The target was a thioesterase domain-containing protein from Alphaproteobacteria.

Target sequence: MSQMTAAEANTFLSGAFKSSGNRSEVTLMEKGRAVVRLVADETHLRPGGYISGPTQMSLVDTVAYMAVMTLTGHEPMTVTSNLNINFLRPCIGPVVVADARVMKIGQALAVMDVDVRIEGAEKAASHAIVTYALPRKPEAGA

Starting minibinder sequence: GERLRLSLTVPMPDPRSPGGRLMLMTVTVADVSDEEERAWALGEMRDFLREFYRLSPDYPAAIAQLDAFAREHGLITFADYLAEAAR

Co-folded model of the target and the binder:
């Protein structure tokens, strides 16, 4: 069972940031997996009509964080240690979906595999591996 | 195909460390094979440099790498790209 529901994840995103119009929505929270959906607008585009690399990276970081919280529950002290993103093909279209799966979670680190694609597309526009540093348990070494 | 790859060390806030922390970010575009794909790939890389331009101590090396690639393929440099993007 996921330690956090999609409804809780969306409440966390909208309440915690109070940011100007976070338009991404968590559409799935399952044990070790999360999916985020974004309806792109002009703020997400760069010249040529491409959904920008920074937009894709932001989705990667968001969905990877959600995927970890399916296992940890609410964990605000998780920080990104490493982000490796591969842009495979241009990202053009109105709706972007980021899909993260936890590949490994230990006491100190979590590693996630993330695909970013236009909704309905067979091939990903980008792929990322994200590593998070997890907070240390007070009694882990004692 | 040709490959563009950047590695950047990005300072990030860390609530567990008063001095913050460094995130390693690696950005790769592979299989660039023609002029259109090379232009697209440079665009992806340049957007990342523009976003993190002053945050990373590694950006001078990344700029030099992209400028070398751009010159090899008859494309504009990062400095010219920033000037055009600022308009």
């Amino acid at each position: 069972m996921s330690q956090m529901t999609a409804a809780e994840a969306n409440t966390f995103l909208s309440g915690a940031f109070k940011s100007s119009g976070n338009r991404s929505e968590v559409t799935l929270m399952e044990k070790g997996r999360a999916v985020v959906r974004l309806v792109a607008d002009e703020t997400h585009l760069r010249p040529g009509g491409y959904i920008s690399g920074p937009t894709q990276m932001s989705l990667v970081d968001t969905v990877a964080y959600m995927a970890v919280m399916t296992l940890t529950g609410h964990e605000p002290m998780t920080v990104t240690s490493n982000l490796n993103i591969n842009f495979l093909r241009p990202c053009i279209g109105p709706v972007v979906v980021a899909d993260a799966r936890v590949m490994k979670i230990g006491q100190a680190l979590a590693v996630m595999d993330v695909d970013v694609r236009i909704e309905g597309a067979e091939k990903a526009a980008s792929h990322a591996i994200v590593t998070y540093a997890l907070p240390r348990k007070p009694e882990a070494g004692a | 195909g040709e490959r563009l790859r950047l590695s950047l060390t990005v300072p990030m806030p860390d609530p567990r460390s008063p001095g913050g922390r460094l995130m390693l970010m690696t950005v790769t575009v592979a299989d660039v094979s023609d002029e259109e794909e090379r232009a697209w790939a440079l665009g992806e890389m340049r957007d990342f440099l523009r976003e993190f331009y002053r945050l990373s101590p590694d950006y001078p090396a990344a700029i030099a790498q992209l400028d070398a690639f751009a010159r090899e393929h008859g494309l504009i440099t990062f400095a010219d790209y920033l000037a055009e993007a600022a308009r």

Every structure and every verdict on binding here came from a computed prediction of the interface, not from measurement.

The first mutant carried W40→Q in the binder's first helix. The tryptophan lay against target Y50, F87, R89 and P90, and its backbone hydrogen-bonded to target R46. The substitution was computed to be strongly unfavorable, so the starting design remained the current lead. The mutant could not be placed reliably on the target, probably because glutamine lacked the broad ring needed to cover that patch.

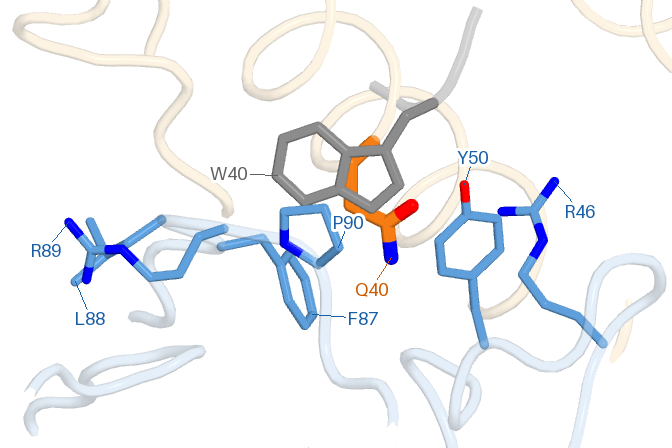
W40→Q, with the old side chain in gray, the new one in orange, and target residues including Y50, F87 and P90 in blue. Here and below, any dashes link polar atoms that lie close in one sampled model; the text follows the consensus of the predictions, so the two can differ.

Next came R21→Q and M23→S in the binder's second strand. R21 touched target V79 and hydrogen-bonded to the backbone of target T80, while M23 rested on T80. Together they were computed to be unfavorable, and no dependable binding mode emerged. Shorter side chains may have covered less of the target, though neither substitution was tested alone.

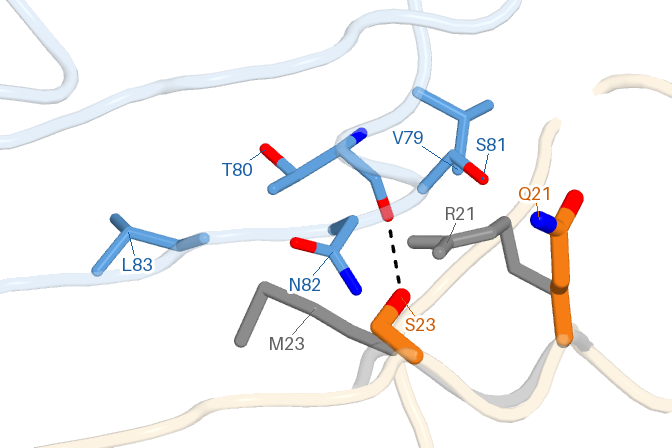
R21→Q and M23→S beside target V79, T80 and S81.

R16→K changed a binder loop residue that leaned on target M77 and hydrogen-bonded to its backbone. The prediction was unfavorable, with the binder's position left uncertain. Since lysine kept the charge, arginine's reach or hydrogen-bonding geometry may have mattered.

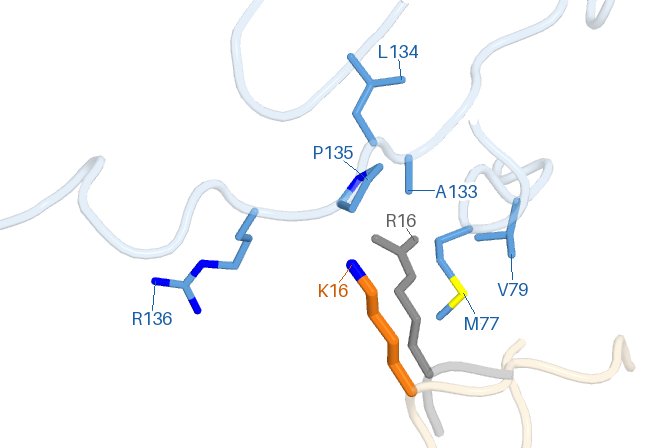
R16→K, laid onto the earlier design's pose, near target M77, L134 and P135.

Another mutant combined R16→N with W40→Q, altering both the loop contact with target M77 and the helix contact around target F87 and P90. This pair was computed to be highly unfavorable and gave no trustworthy complex. W40→Q had been very costly by itself, so little could be inferred about the asparagine.

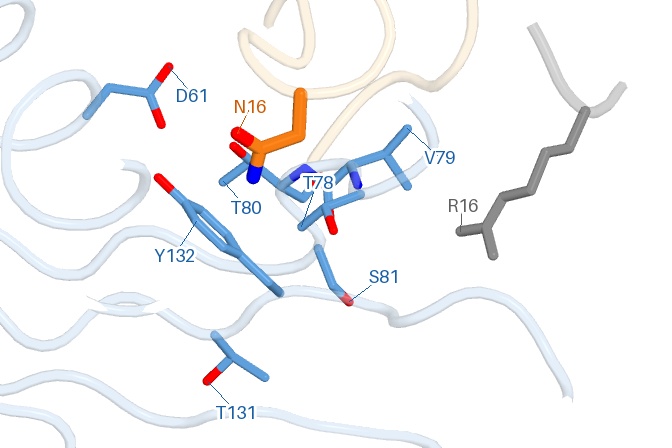
R16→N, superimposed on the earlier design's pose, near target D61, T78 and V79.

L24→S and F48→Y were then made together. In the binder's second strand, L24 paired its backbone with target S81 and L83 and touched target N82; in the first helix, F48 sat against target G53, P54, M57 and F87. The computed effect was strongly unfavorable. The model was too uncertain to show new contacts, but either substitution could have disturbed packing by adding a hydroxyl.

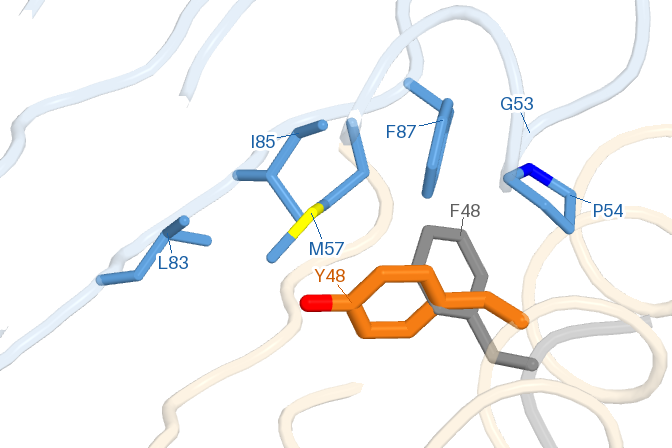
F48→Y among target G53, P54, M57 and F87.

M25→R replaced a strand residue touching target M57, and alongside it E44→P replaced a first-helix residue that formed a salt bridge with target R46, hydrogen-bonded to the backbone of target G53 and touched target F87. The mutant came out as very unfavorable in the calculation, with no well-defined placement. A charge beside methionine and a proline within a helix were both plausible causes.

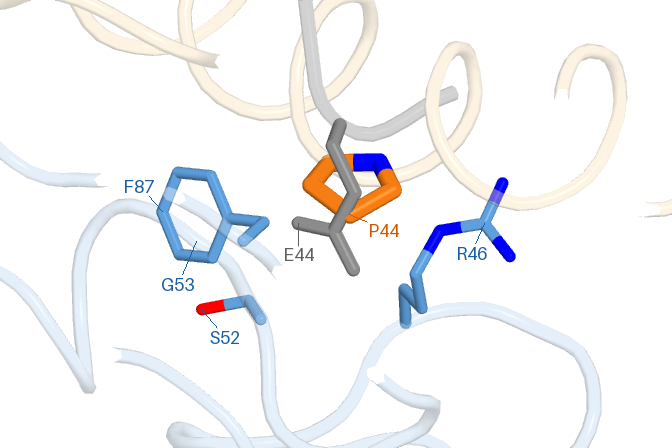
E44→P near target R46, G53 and F87.

Farther along the binder's second strand, V29→W enlarged a side chain that contacted target F87. It was computed to be unfavorable. No reliable arrangement was found, and the indole may simply have been too bulky for the space.

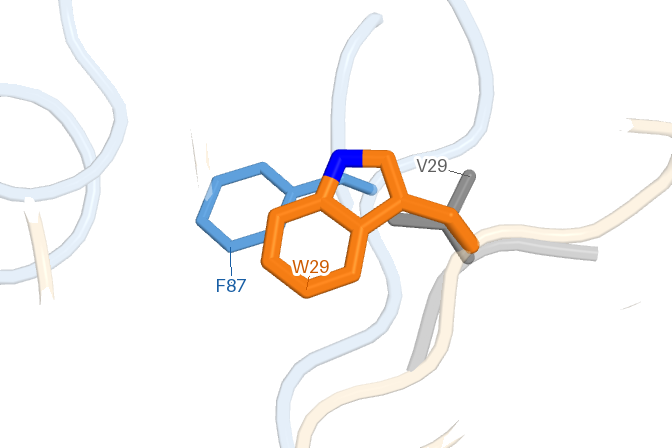
V29→W next to target F87.

E44→D shortened the binder glutamate that reached target R46, G53 and F87. The prediction was sharply unfavorable and left the complex unresolved. Aspartate kept the charge but offered less hydrocarbon and a weaker preference for helices, either of which might have accounted for the loss.

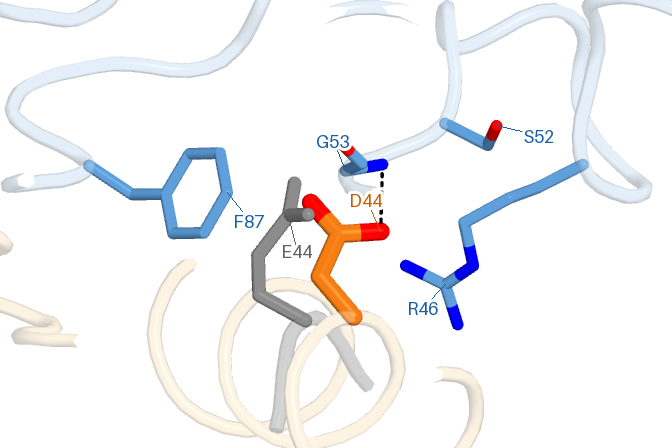
E44→D with target R46, S52, G53 and F87.

F48→Y was then tried alone, adding a hydroxyl to the ring seated against target G53, P54, M57 and F87. That was computed to be strongly unfavorable, and the binder had no convincing position. The site probably had neither room nor a partner for the hydroxyl. This substitution was enough to explain the earlier result with L24→S, leaving the serine's effect unknown.

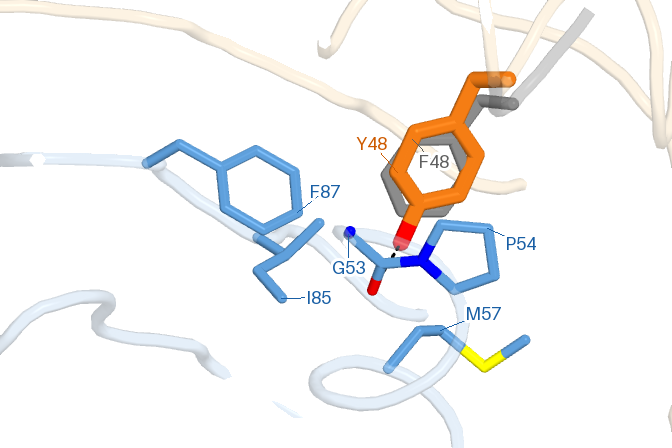
F48→Y facing target P54, M57, I85 and F87.

W40→A removed the binder ring that spanned target Y50, F87, R89 and P90. A heavily unfavorable prediction followed, without a credible binding mode. As with glutamine, the likely cause was the loss of a large packing surface.

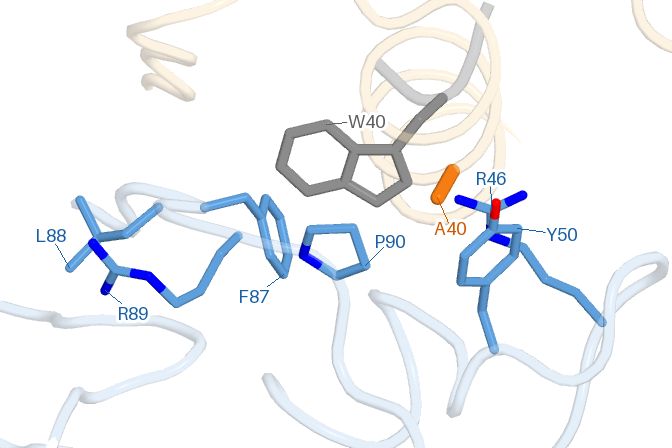
W40→A, laid onto the earlier design's pose, by target Y50, F87 and P90.

V27→F, at a strand position touching target I85 and F87, was paired with E44→I, at the glutamate contacting target R46, G53 and F87. The combination was computed to be roughly neutral and was not kept. Binder F27 only grazed target I85 and F87, while I44 rested on F87. Elsewhere, binder A30 gained a backbone hydrogen bond with target F87 and D47 settled against target R46, but binder R16, V29 and F52 lost their packing against target M77, F87 and M57, respectively. Gains and losses may have canceled.

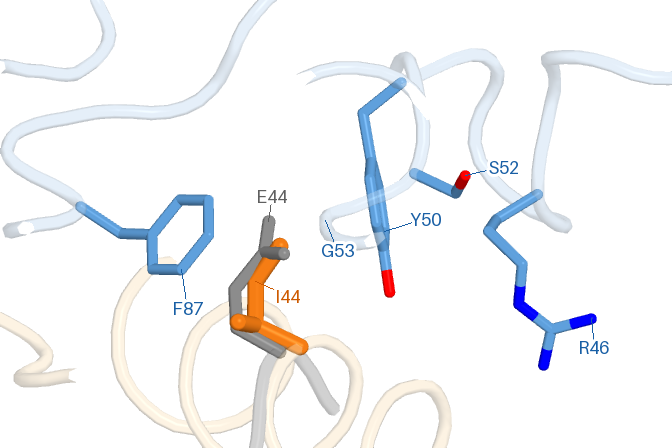
E44→I amid target R46, Y50, G53 and F87.

E44→Q and D47→L removed two acidic groups from the binder's first helix. Both had formed salt bridges with target R46, and D47 also touched target P54. This mutant was computed to be strongly unfavorable, and its contacts could not be read with confidence. Leaving R46 without either acidic partner was a possible reason.

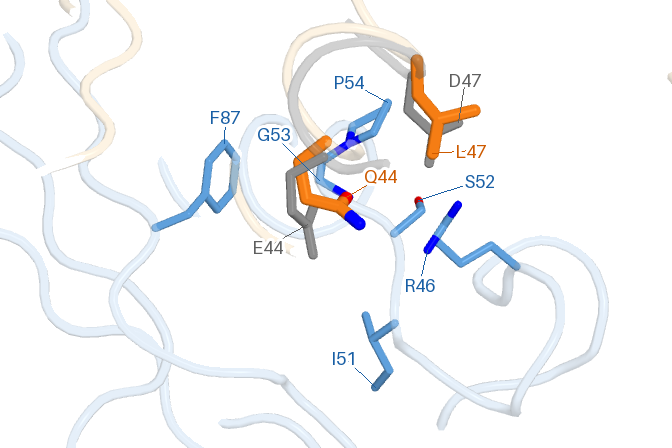
E44→Q and D47→L near target R46, P54 and F87.

L24→M changed the strand residue that touched target N82 and paired with the backbone of target S81 and L83. The computed outcome was essentially unchanged, and the current lead stayed. Binder M24 still paired with target L83, and its backbone now bonded to N82 rather than S81. Binder A30 gained a backbone bond with target F87, while R16 lost its packing against target M77. This position seemed to work mainly through its backbone.

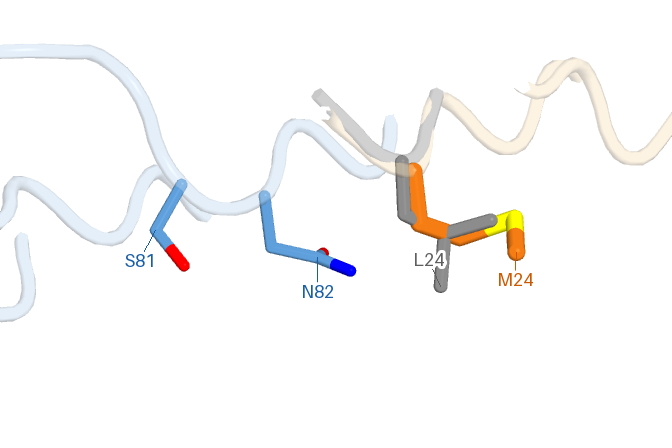
L24→M beside target S81 and N82.

E44→I was next made by itself, replacing the glutamate that bridged to target R46, bonded to G53 and touched F87. It was computed to be strongly favorable, and this mutant became the current lead. I44 kept only the F87 contact. Binder D47 retained its salt bridge and now also lay against target R46, although binder R50 brought a like charge near that arginine and R16 lost its packing against target M77. A nonpolar side chain apparently suited F87 better than an acid did, with D47 still available to pair with R46. The comparison also suggested that V27→F had earlier offset this gain.

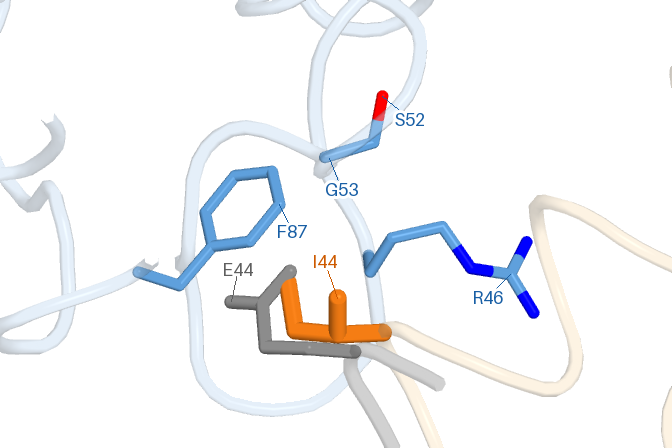
E44→I alongside target R46, S52, G53 and F87.

On this background, P13→V changed a loop proline that just brushed target V79, and D47→M changed the aspartate that touched target P54 and bridged to R46. Relative to the current lead, the pair was computed to be very unfavorable. Binder V13 made no consistent contact, and M47 touched target R46 and P54 without the salt bridge. Losing that charge pair was a likely cause, though a loosened loop could also have contributed.

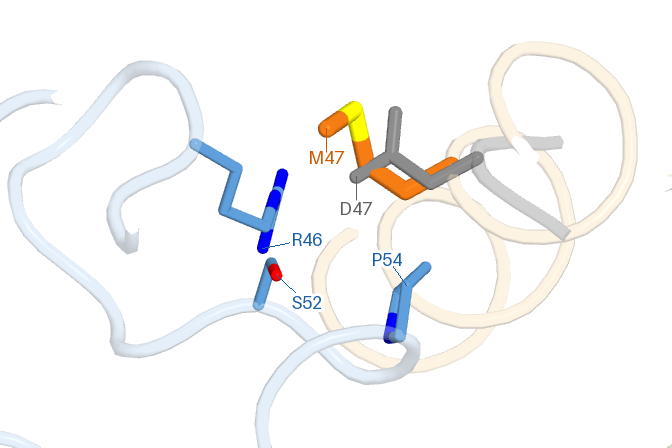
D47→M by target R46, S52 and P54.

P15→I altered a binder loop residue resting on target M77, while Y81→E replaced a third-helix tyrosine hydrogen-bonded to target R46. The prediction was unfavorable. I15 reached target F17, but E81 had no lasting contact. Binder R16 moved from target L134 and P135 to Y65 and T78, binder M23 lost target S81, and binder D14 approached the similarly charged target D61. Either that repulsion or the missing tyrosine bond could have been responsible.

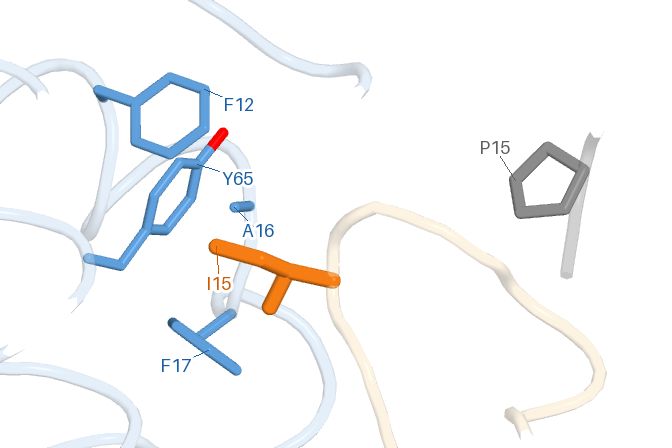
P15→I, with the old binder laid onto the new pose, near target F12, F17 and Y65.

P15→Y was combined with W40→L, changing the proline on target M77 and the tryptophan across target Y50, F87, R89 and P90. The result was computed to be strongly unfavorable. The binder shifted, Y15 found no stable partner, and L40 reached only target Y50 and P90. Binder R16 traded target L134 and P135 for a salt bridge with D61, and M23 lost target S81. Leucine was probably too small, consistent with the other replacements of W40, although the loop substitution could have shared the blame.

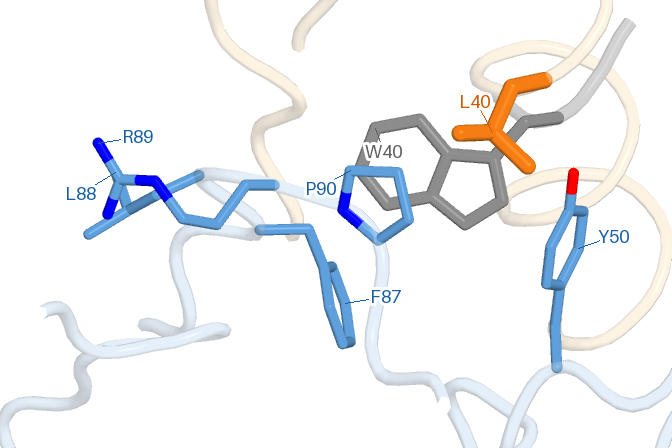
W40→L with target Y50, F87, R89 and P90.

P18→R changed a binder loop residue with no persistent target contact, and M25→I changed the strand residue lying against target M57 and L83. This mutant was computed to be favorable and became the current lead. R18 likewise made no persistent contact, and I25 kept both neighbors. Binder M12 gained contact with target M57, P15 moved from target M77 to F12 and F17, and R16 let go of target L134 and P135. Isoleucine may have steadied the strand, or removing the proline may have let the loop resettle; the contacts at the substituted positions did not explain the gain.

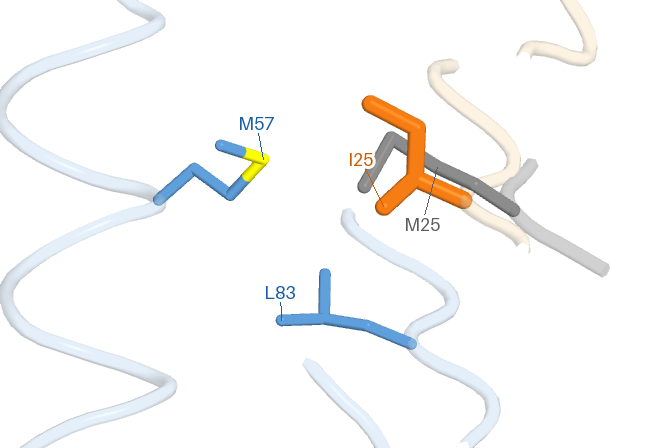
M25→I against target M57 and L83.

The best design overall carried E44→I, P18→R and M25→I, and was computed to be far more favorable than the start, with a confidently predicted interface.

Final sequence: GERLRLSLTVPMPDPRSRGGRLMLITVTVADVSDEEERAWALGIMRDFLREFYRLSPDYPAAIAQLDAFAREHGLITFADYLAEAAR

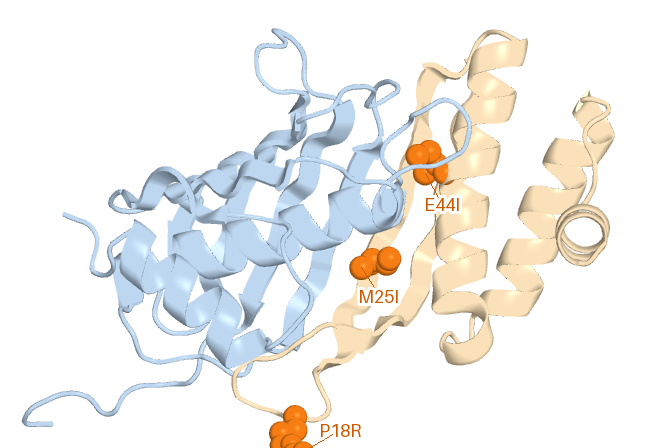
The whole final complex, with the target in pale blue, the binder in pale orange, and the side chains changed by P18→R, M25→I and E44→I as orange spheres.

Taken together, the predictions favored a binder that paired a strand with the target's S81 to F87 strand, through the backbones of binder L24, T26 and T28. Compact nonpolar side chains suited that strand, with I25 against target M57 and L83, and V27 against target I85 and F87. Around target F87, the predictions favored a hydrophobic helix face, with tryptophan at binder position 40, isoleucine at 44 and phenylalanine at 48. Target R46 was met by binder D47 and Y81, and the binder loop brought P15 against target F12, F17 and Y65, although those three binder positions were only tested in double mutants.

The predictions argued most clearly against shrinking binder W40, adding a hydroxyl to F48 or placing an acid at position 44. They also disfavored a bulky aromatic at 29, and probably at 27, as well as lysine in place of R16. Less directly, they favored keeping an acid at binder position 47 as the partner for target R46.